# Side-chain changes in a minibinder against a SnoaL-like protein

A helical tryptophan, set among other aromatic residues, marks the site addressed here on a SnoaL-like domain-containing protein. The binder is a 76-residue helical miniprotein. Every structure and effect described is a computed prediction, with no laboratory measurement behind it.

Target sequence: MKLTRNEIKQLLRGWNHAWARHDLDMVMTFFHDDIFFENWTGACIKGVKALRKAWEPWFINHGNFRFLEQETFIDEQHQKVLYRWVLEWPSTEPGFEDKQEIRKGVDVIHFQDGKIINKLTYTKTTIEIDDKRLPLHL

Starting binder: STENSILTDEQLDAIADYIMKNLSREQVKRLIRRFQRARFDIAFGSPADDPDAAIAFSYSLMDLTQRLKKALKEQE

Predicted starting complex, target first:
Amino acid sequence: MKLTRNEIKQLLRGWNHAWARHDLDMVMTFFHDDIFFENWTGACIKGVKALRKAWEPWFINHGNFRFLEQETFIDEQHQKVLYRWVLEWPSTEPGFEDKQEIRKGVDVIHFQDGKIINKLTYTKTTIEIDDKRLPLHL
Amino acid sequence: STENSILTDEQLDAIADYIMKNLSREQVKRLIRRFQRARFDIAFGSPADDPDAAIAFSYSLMDLTQRLKKALKEQE
């Protein structure tokens, strides 16, 4: 099953809504059972069960994070999306405690049978706090 | 506690009690934010050499955070 461009747009609105509500159950409904997730350091998780287990501890007692869509490129023919985002949350950097921290990145998303089957995440190596750019330490 | 955690309920209770006795309210709030950041990093950032161990630690941080938040609320 292939999604039309409008169906992909509608799916992405639902995706954004699920993240905005911090609702892991809702987020997990978007994934194909064989999801391949590559995080921004290159480590990989395969399968919905493993992915939920990795994400659940953060979702249950998350901070005040917000992921904000910035730009989306849709390739309907190949069922792929480039999704550019901003993450906003309270910083723990020394000297900047509780100030807004901004991270920027992209996901390359592949769809199969109307579900996300690949989610490949890339991020900038810096963060922004109070208009200052600092290294992202992992 | 959950079956995925590396710590027992007894261990988590003891750690939470120690933290609440020895840290100020503001220090506890900061620690909770550090635990939230650590769980985020485990989920989306840099896994350890042993991902199962990192995930189990993340569940322990989740359980500890819940105890600390409850204790802070009871002080209000």

That tryptophan, target W58, meets R39, F40 and F44 from the binder's second helix. The loop that follows runs past target T41 and A43, and the third helix lies along target K53 to I60. Each step alters the incumbent, the best design so far, and is compared with it.

## Q36I and F44Y

Together, Q36I and F44Y are predicted to leave the binder holding the target far less tightly. In the incumbent, binder Q36 only grazes the target, whereas F44 nestles among target W19, W40, W55 and W58. The variant cannot be placed reliably and is dropped. A hydroxyl may be hard to accommodate among those rings, although neither change is isolated.

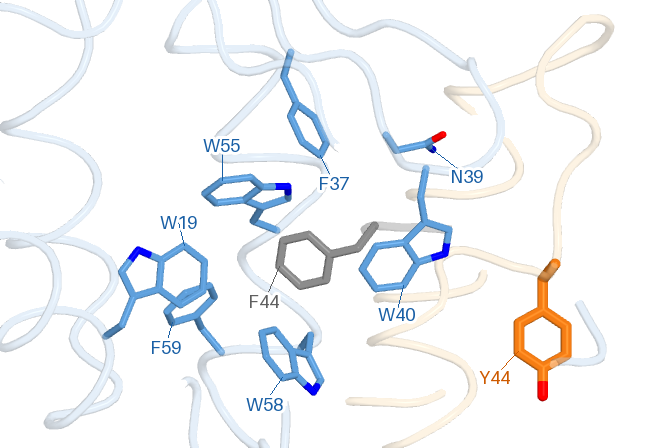
F44Y, with the variant laid onto the earlier pose, showing the old side chain in gray, the new in orange and target residues including W19, W40, W55 and W58 in blue. Each close-up shows one of several predicted models, with close polar atoms joined by dashes; the text goes by what most predictions agree on, which may be fewer bonds.

## I55Y

Taken on its own, I55Y appears neutral for predicted binding. Either side chain rests against target K53 and A54 from the third helix, while binder Y59 loses its hydrogen bond to the target K53 backbone. The larger ring finds no new partner, and I55 stays.

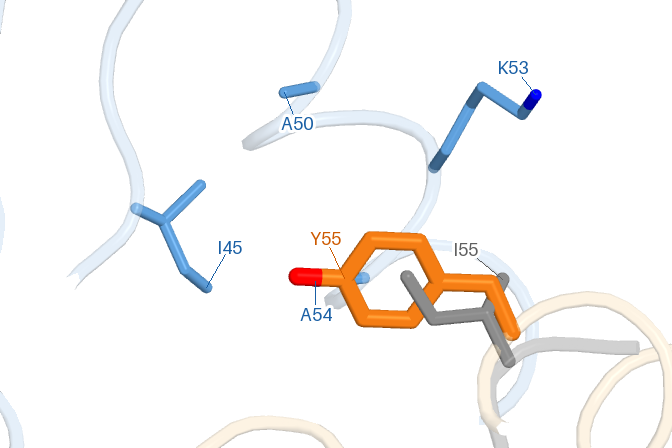
I55Y beside target I45, A50, K53 and A54.

## F40I and M62Y

For F40I with M62Y, the computed effect is strongly unfavorable. Binder F40 originally contacts target W40, W58, L87 and W89, and binder M62 covers target P57 and I60. No dependable complex emerges afterwards, so the incumbent stands. Either the loss of a flat ring or crowding by the new tyrosine could be responsible.

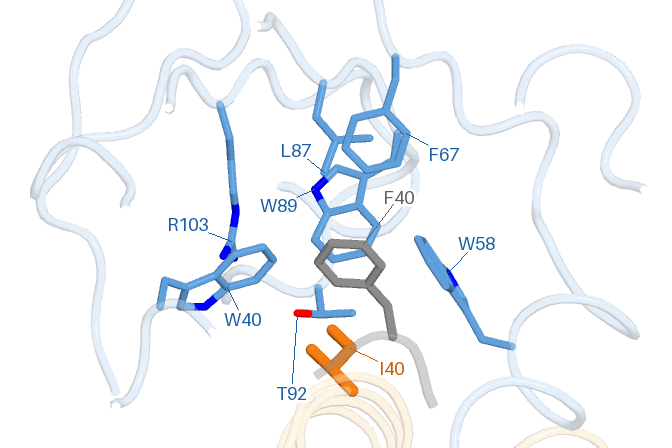
F40I among target W40, W58, L87 and W89.

## F40Y and F44V

F40Y and F44V are expected to weaken binding greatly. Binder Y40 keeps target W58, L87 and W89 but loses W40. Binder V44 touches target F37, W40 and W58 and gains a backbone hydrogen bond to W40, yet no longer reaches W19 or W55. Poorer filling of the aromatic pocket is a plausible cause, and the pair is discarded.

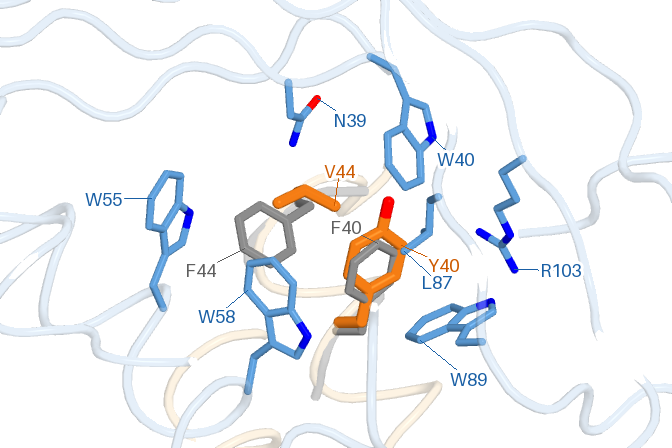
F44V and F40Y with target W40, W55, W58, L87 and W89.

## Q36E and S46A

Taken as a pair, Q36E and S46A appear to favor binding in the model. Binder Q36 only skims target W58 and N61 to G63, whereas E36 settles against target H62. In the binder's loop, alanine brushes target N39 and T41 as lightly as serine does. The closer contact may help, but the credit cannot be divided. Both changes enter the incumbent.

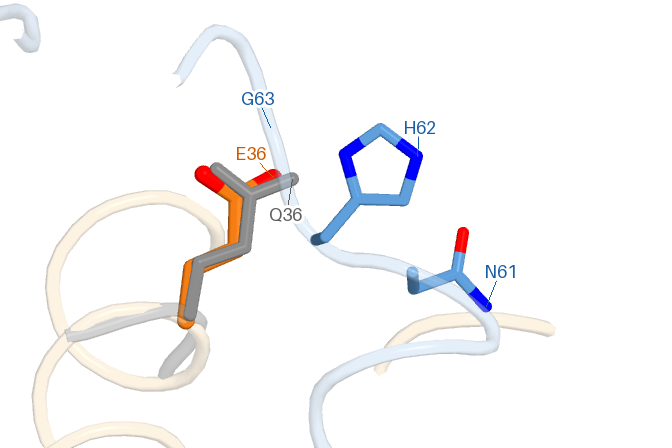
Q36E beside target N61, H62 and G63.

## R39M

The predicted effect of R39M is favorable. Methionine gives up the arginine's hydrogen bonds to the backbone of target P57 and N61, and lies against P57, W58 and N61. Binder F40 also trades target W89 for F65. A nonpolar chain probably suits the proline and tryptophan rings better than a charge that is costly to bury. M39 is carried forward.

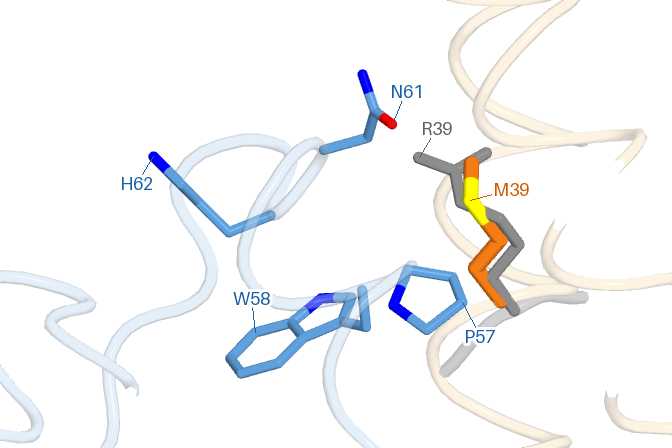
R39M with target P57, W58, N61 and H62.

## P51L and S60D

P51L and S60D are predicted to tighten binding. Binder P51 has no lasting partner, but leucine reaches target I45 on a strand, while binder position 60 stays out of steady contact. Elsewhere, binder D41 gains a salt bridge to target R103, and binder F44 and A46 gain backbone hydrogen bonds to target W40 and N39. The added hydrophobic contact may help seat this region. Both changes are kept.

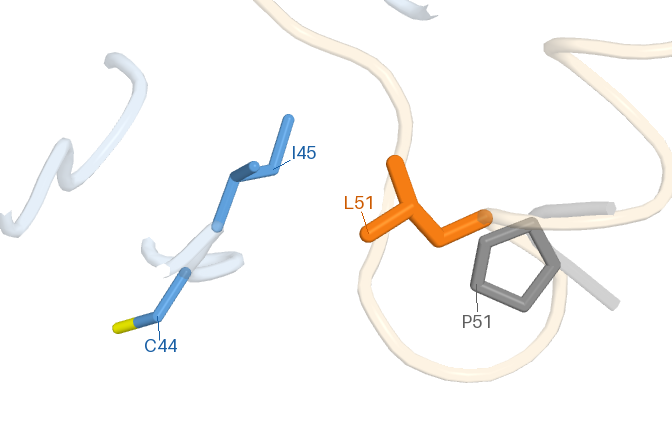
P51L next to target C44 and I45.

## S58Y and Q66T

In combination, S58Y and Q66T appear to disfavor modelled binding sharply. The binder's small S58 sits directly against target P57, whereas its Q66 only brushes target I60 and N61. The variant's placement is uncertain, and it is set aside. Too little room for tyrosine between the helices is a reasonable explanation, though neither change is tested alone.

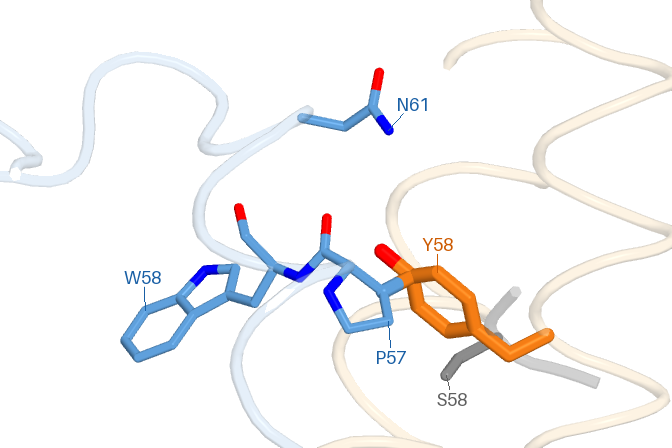
S58Y beside target P57, W58 and N61.

## M39L

For M39L, the computed effect is neutral. Leucine meets the same target P57, W58 and N61, suggesting that either aliphatic chain serves here. New hydrogen bonds from binder M62 and Q66 to target N61 bring no evident gain, and the incumbent keeps M39.

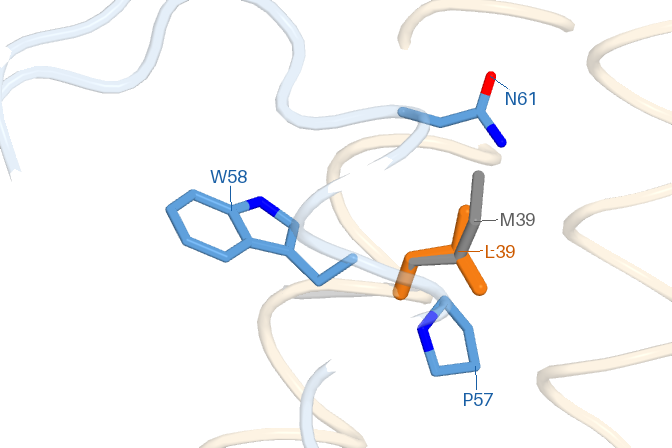
M39L with target P57, W58 and N61.

## F40V

F40V is predicted to loosen the binder's hold severely. The incumbent's phenylalanine spans target W40, W58, F65 and L87, while valine touches only W58 and W89. Binder R34, E36 and R37 lose contacts too. This single change isolates the position, where a short, branched side chain apparently cannot fill the ring's space. F40 is retained.

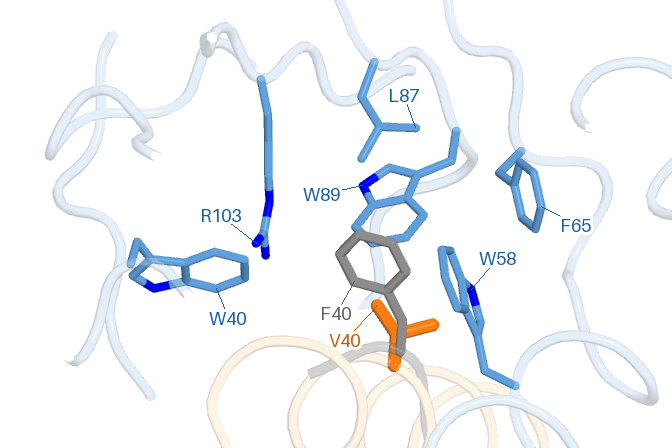
F40V among target W40, W58, F65, L87 and W89.

## R34N

By itself, R34N appears to leave predicted binding about the same. Both side chains lean on target loop residue T92 from the second helix, so the arginine's length and charge seem dispensable. The incumbent is unchanged.

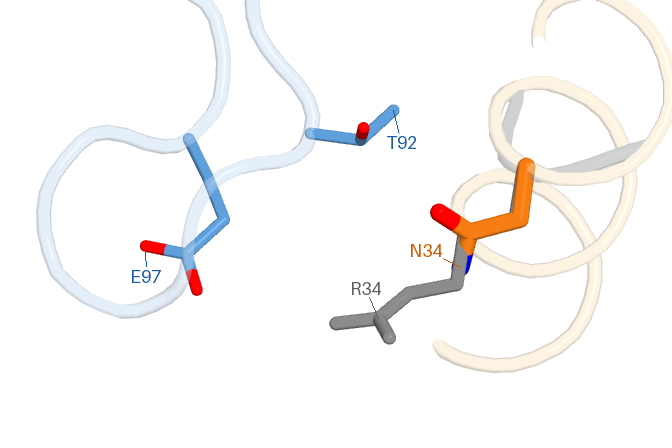
R34N near target T92 and E97.

## T65Q

The modelled effect of T65Q is unfavorable. Glutamine preserves the third-helix threonine's contact with target N61 and adds a hydrogen bond to it. However, binder E36 shifts from target N61 to H62, and binder F40 loses target F65. These disturbances may outweigh the new bond, and T65 stays.

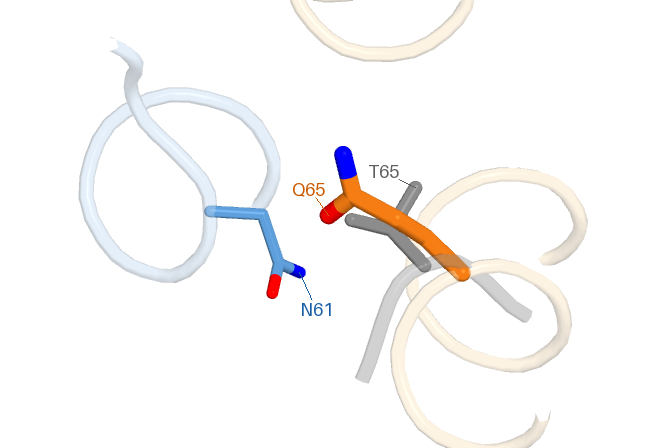
T65Q beside target N61.

## A43E and Y59L

A43E and Y59L are expected to leave binding much weaker. Binder A43 fits against target W55 and hydrogen-bonds to it through its own backbone. Binder Y59 lies across target K53 and P57, bonding to E56 and the K53 backbone. The variant has no trustworthy placement and is rejected. Burying a carboxylate beside tryptophan and removing the tyrosine's bonds could both contribute.

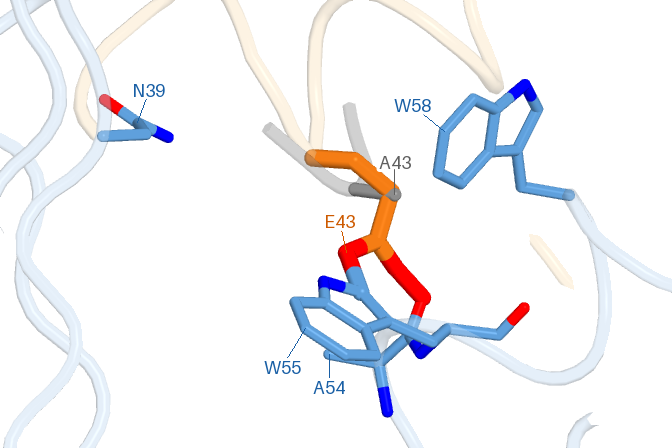
A43E with target N39, A54, W55 and W58.

## A46T and Y59E

Taken together, A46T and Y59E appear strongly adverse to predicted binding. Binder T46 preserves the backbone hydrogen bonds to target N39 and T41, although binder A48 loses target A43. Binder E59 forfeits the tyrosine's hydrogen bonds and scarcely reaches target K53 and P57. It may also repel target E56, making it the likelier cause, though unproven. Neither change is kept.

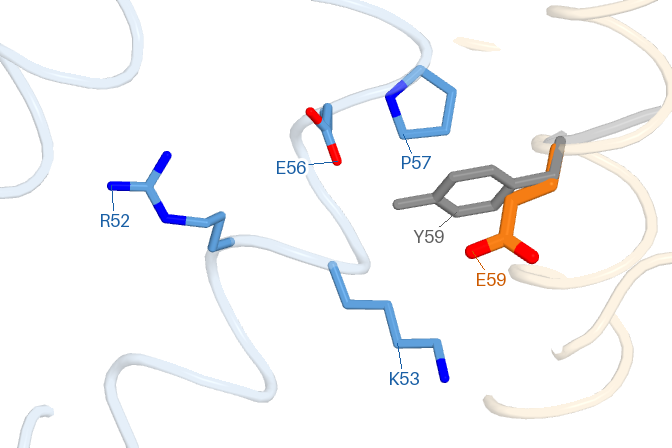
Y59E beside target R52, K53, E56 and P57.

## L51A

For L51A, the predicted effect is unfavorable. Alanine no longer reaches target I45, and a new hydrogen bond from binder N4 to target K53 does not compensate. This supports the inference that leucine's hydrophobic contact contributes to the earlier gain from P51L and S60D. L51 remains.

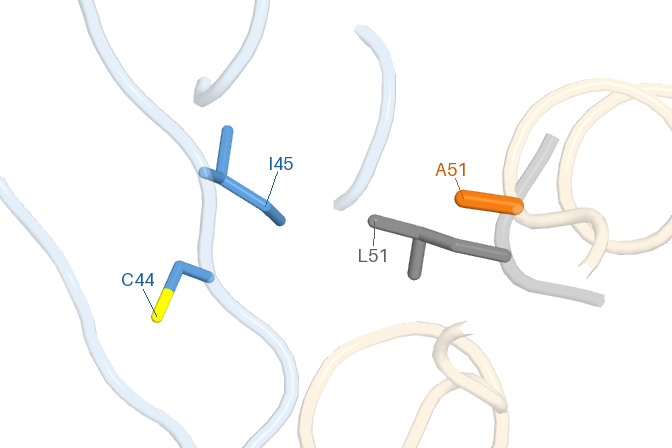
L51A next to target C44 and I45.

## R33Y and F44N

R33Y and F44N are predicted to make the binder hold less tightly. Binder Y33 loses the arginine's salt bridge to target D98. Binder N44 keeps target W40 and W58, including the backbone bond to W40, but loses W19 and W55. A small polar amide seems a poor match for these rings, though the missing charge pair may matter too. The incumbent stands.

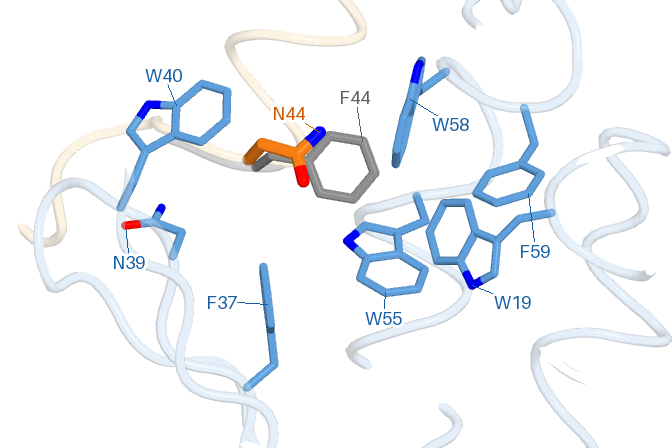
F44N among target W19, W40, W55 and W58.

## D41E and A46G

As a pair, D41E and A46G appear binding-neutral in the model. Binder E41 maintains the salt bridge to target R103, and glycine maintains the bonds to target N39 and T41, which use the binder's backbone and need no side chain. Neither change is adopted.

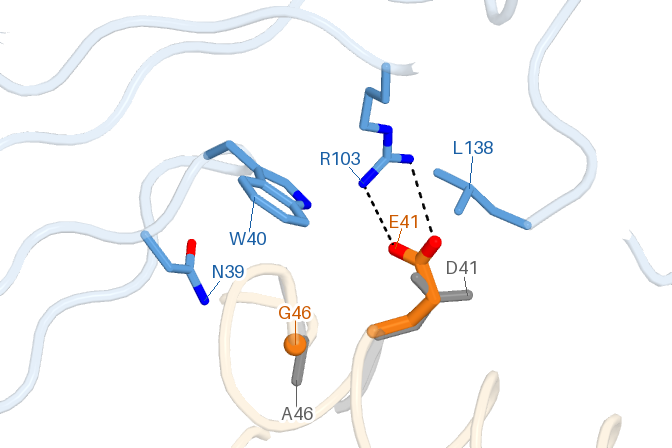
A46G and D41E with target N39, W40, R103 and L138.

## R34L and I55V

The computed effect of R34L with I55V is neutral. Binder L34 still touches target T92, and binder V55 still meets target K53 and A54. The salt bridge from binder D41 to target R103 disappears without evident cost, suggesting that it is secondary. The incumbent is retained.

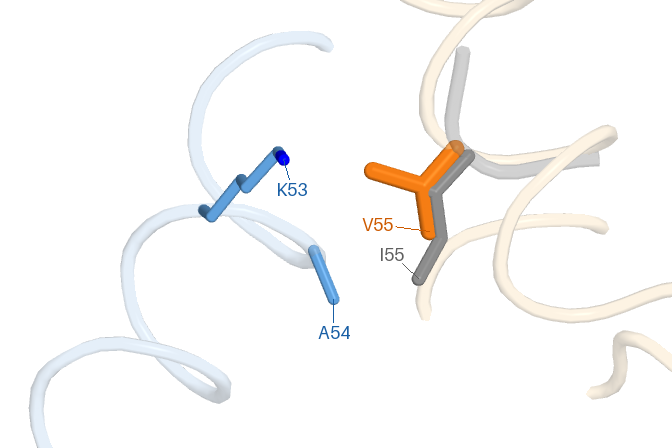
I55V beside target K53 and A54.

## The final design

The best design carries Q36E, R39M, S46A, P51L and S60D. Its interface is modelled with confidence, and it is predicted to bind far better than the starting binder.

Final binder: STENSILTDEQLDAIADYIMKNLSREQVKRLIRRFERAMFDIAFGAPADDLDAAIAFSYDLMDLTQRLKKALKEQE

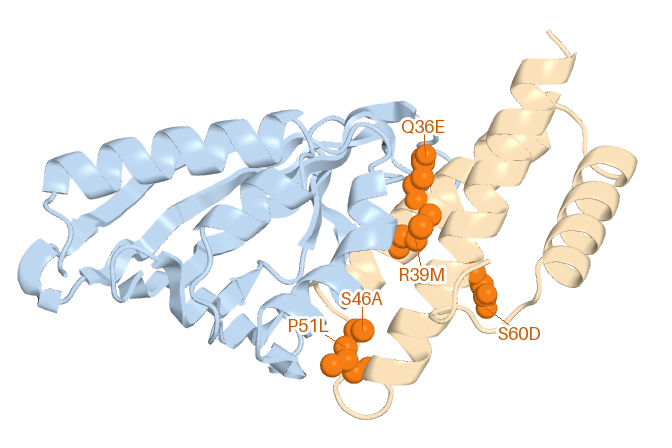
The final complex, with the target in pale blue, the binder in pale orange and side chains that differ from the start as orange spheres.

## What the target asks of a binder

The predictions favor phenylalanines at binder positions 40 and 44, filling the aromatic pocket around target W40 and W58. The evidence is direct for F40, whereas F44 is only ever replaced alongside another residue. Around this core, they favor methionine or leucine at binder position 39, against target P57 and W58, and leucine at binder position 51 to reach target I45.

Paired changes suggest, less firmly, keeping binder positions 43 and 58 small, Y59 for its ring and hydrogen bonds, R33 opposite target D98, and E36 together with A46. Binder positions 34 and 55 tolerate varied side chains, and the loop's backbone bonds survive substitution at binder position 46.

The predictions argue against shortening the hydrophobic side chains at binder positions 40 and 51, and probably against adding polarity to the aromatic pocket or bulk where the helices meet closely. They also prefer threonine to glutamine at binder position 65, where an extra hydrogen bond seems not to repay the packing lost nearby.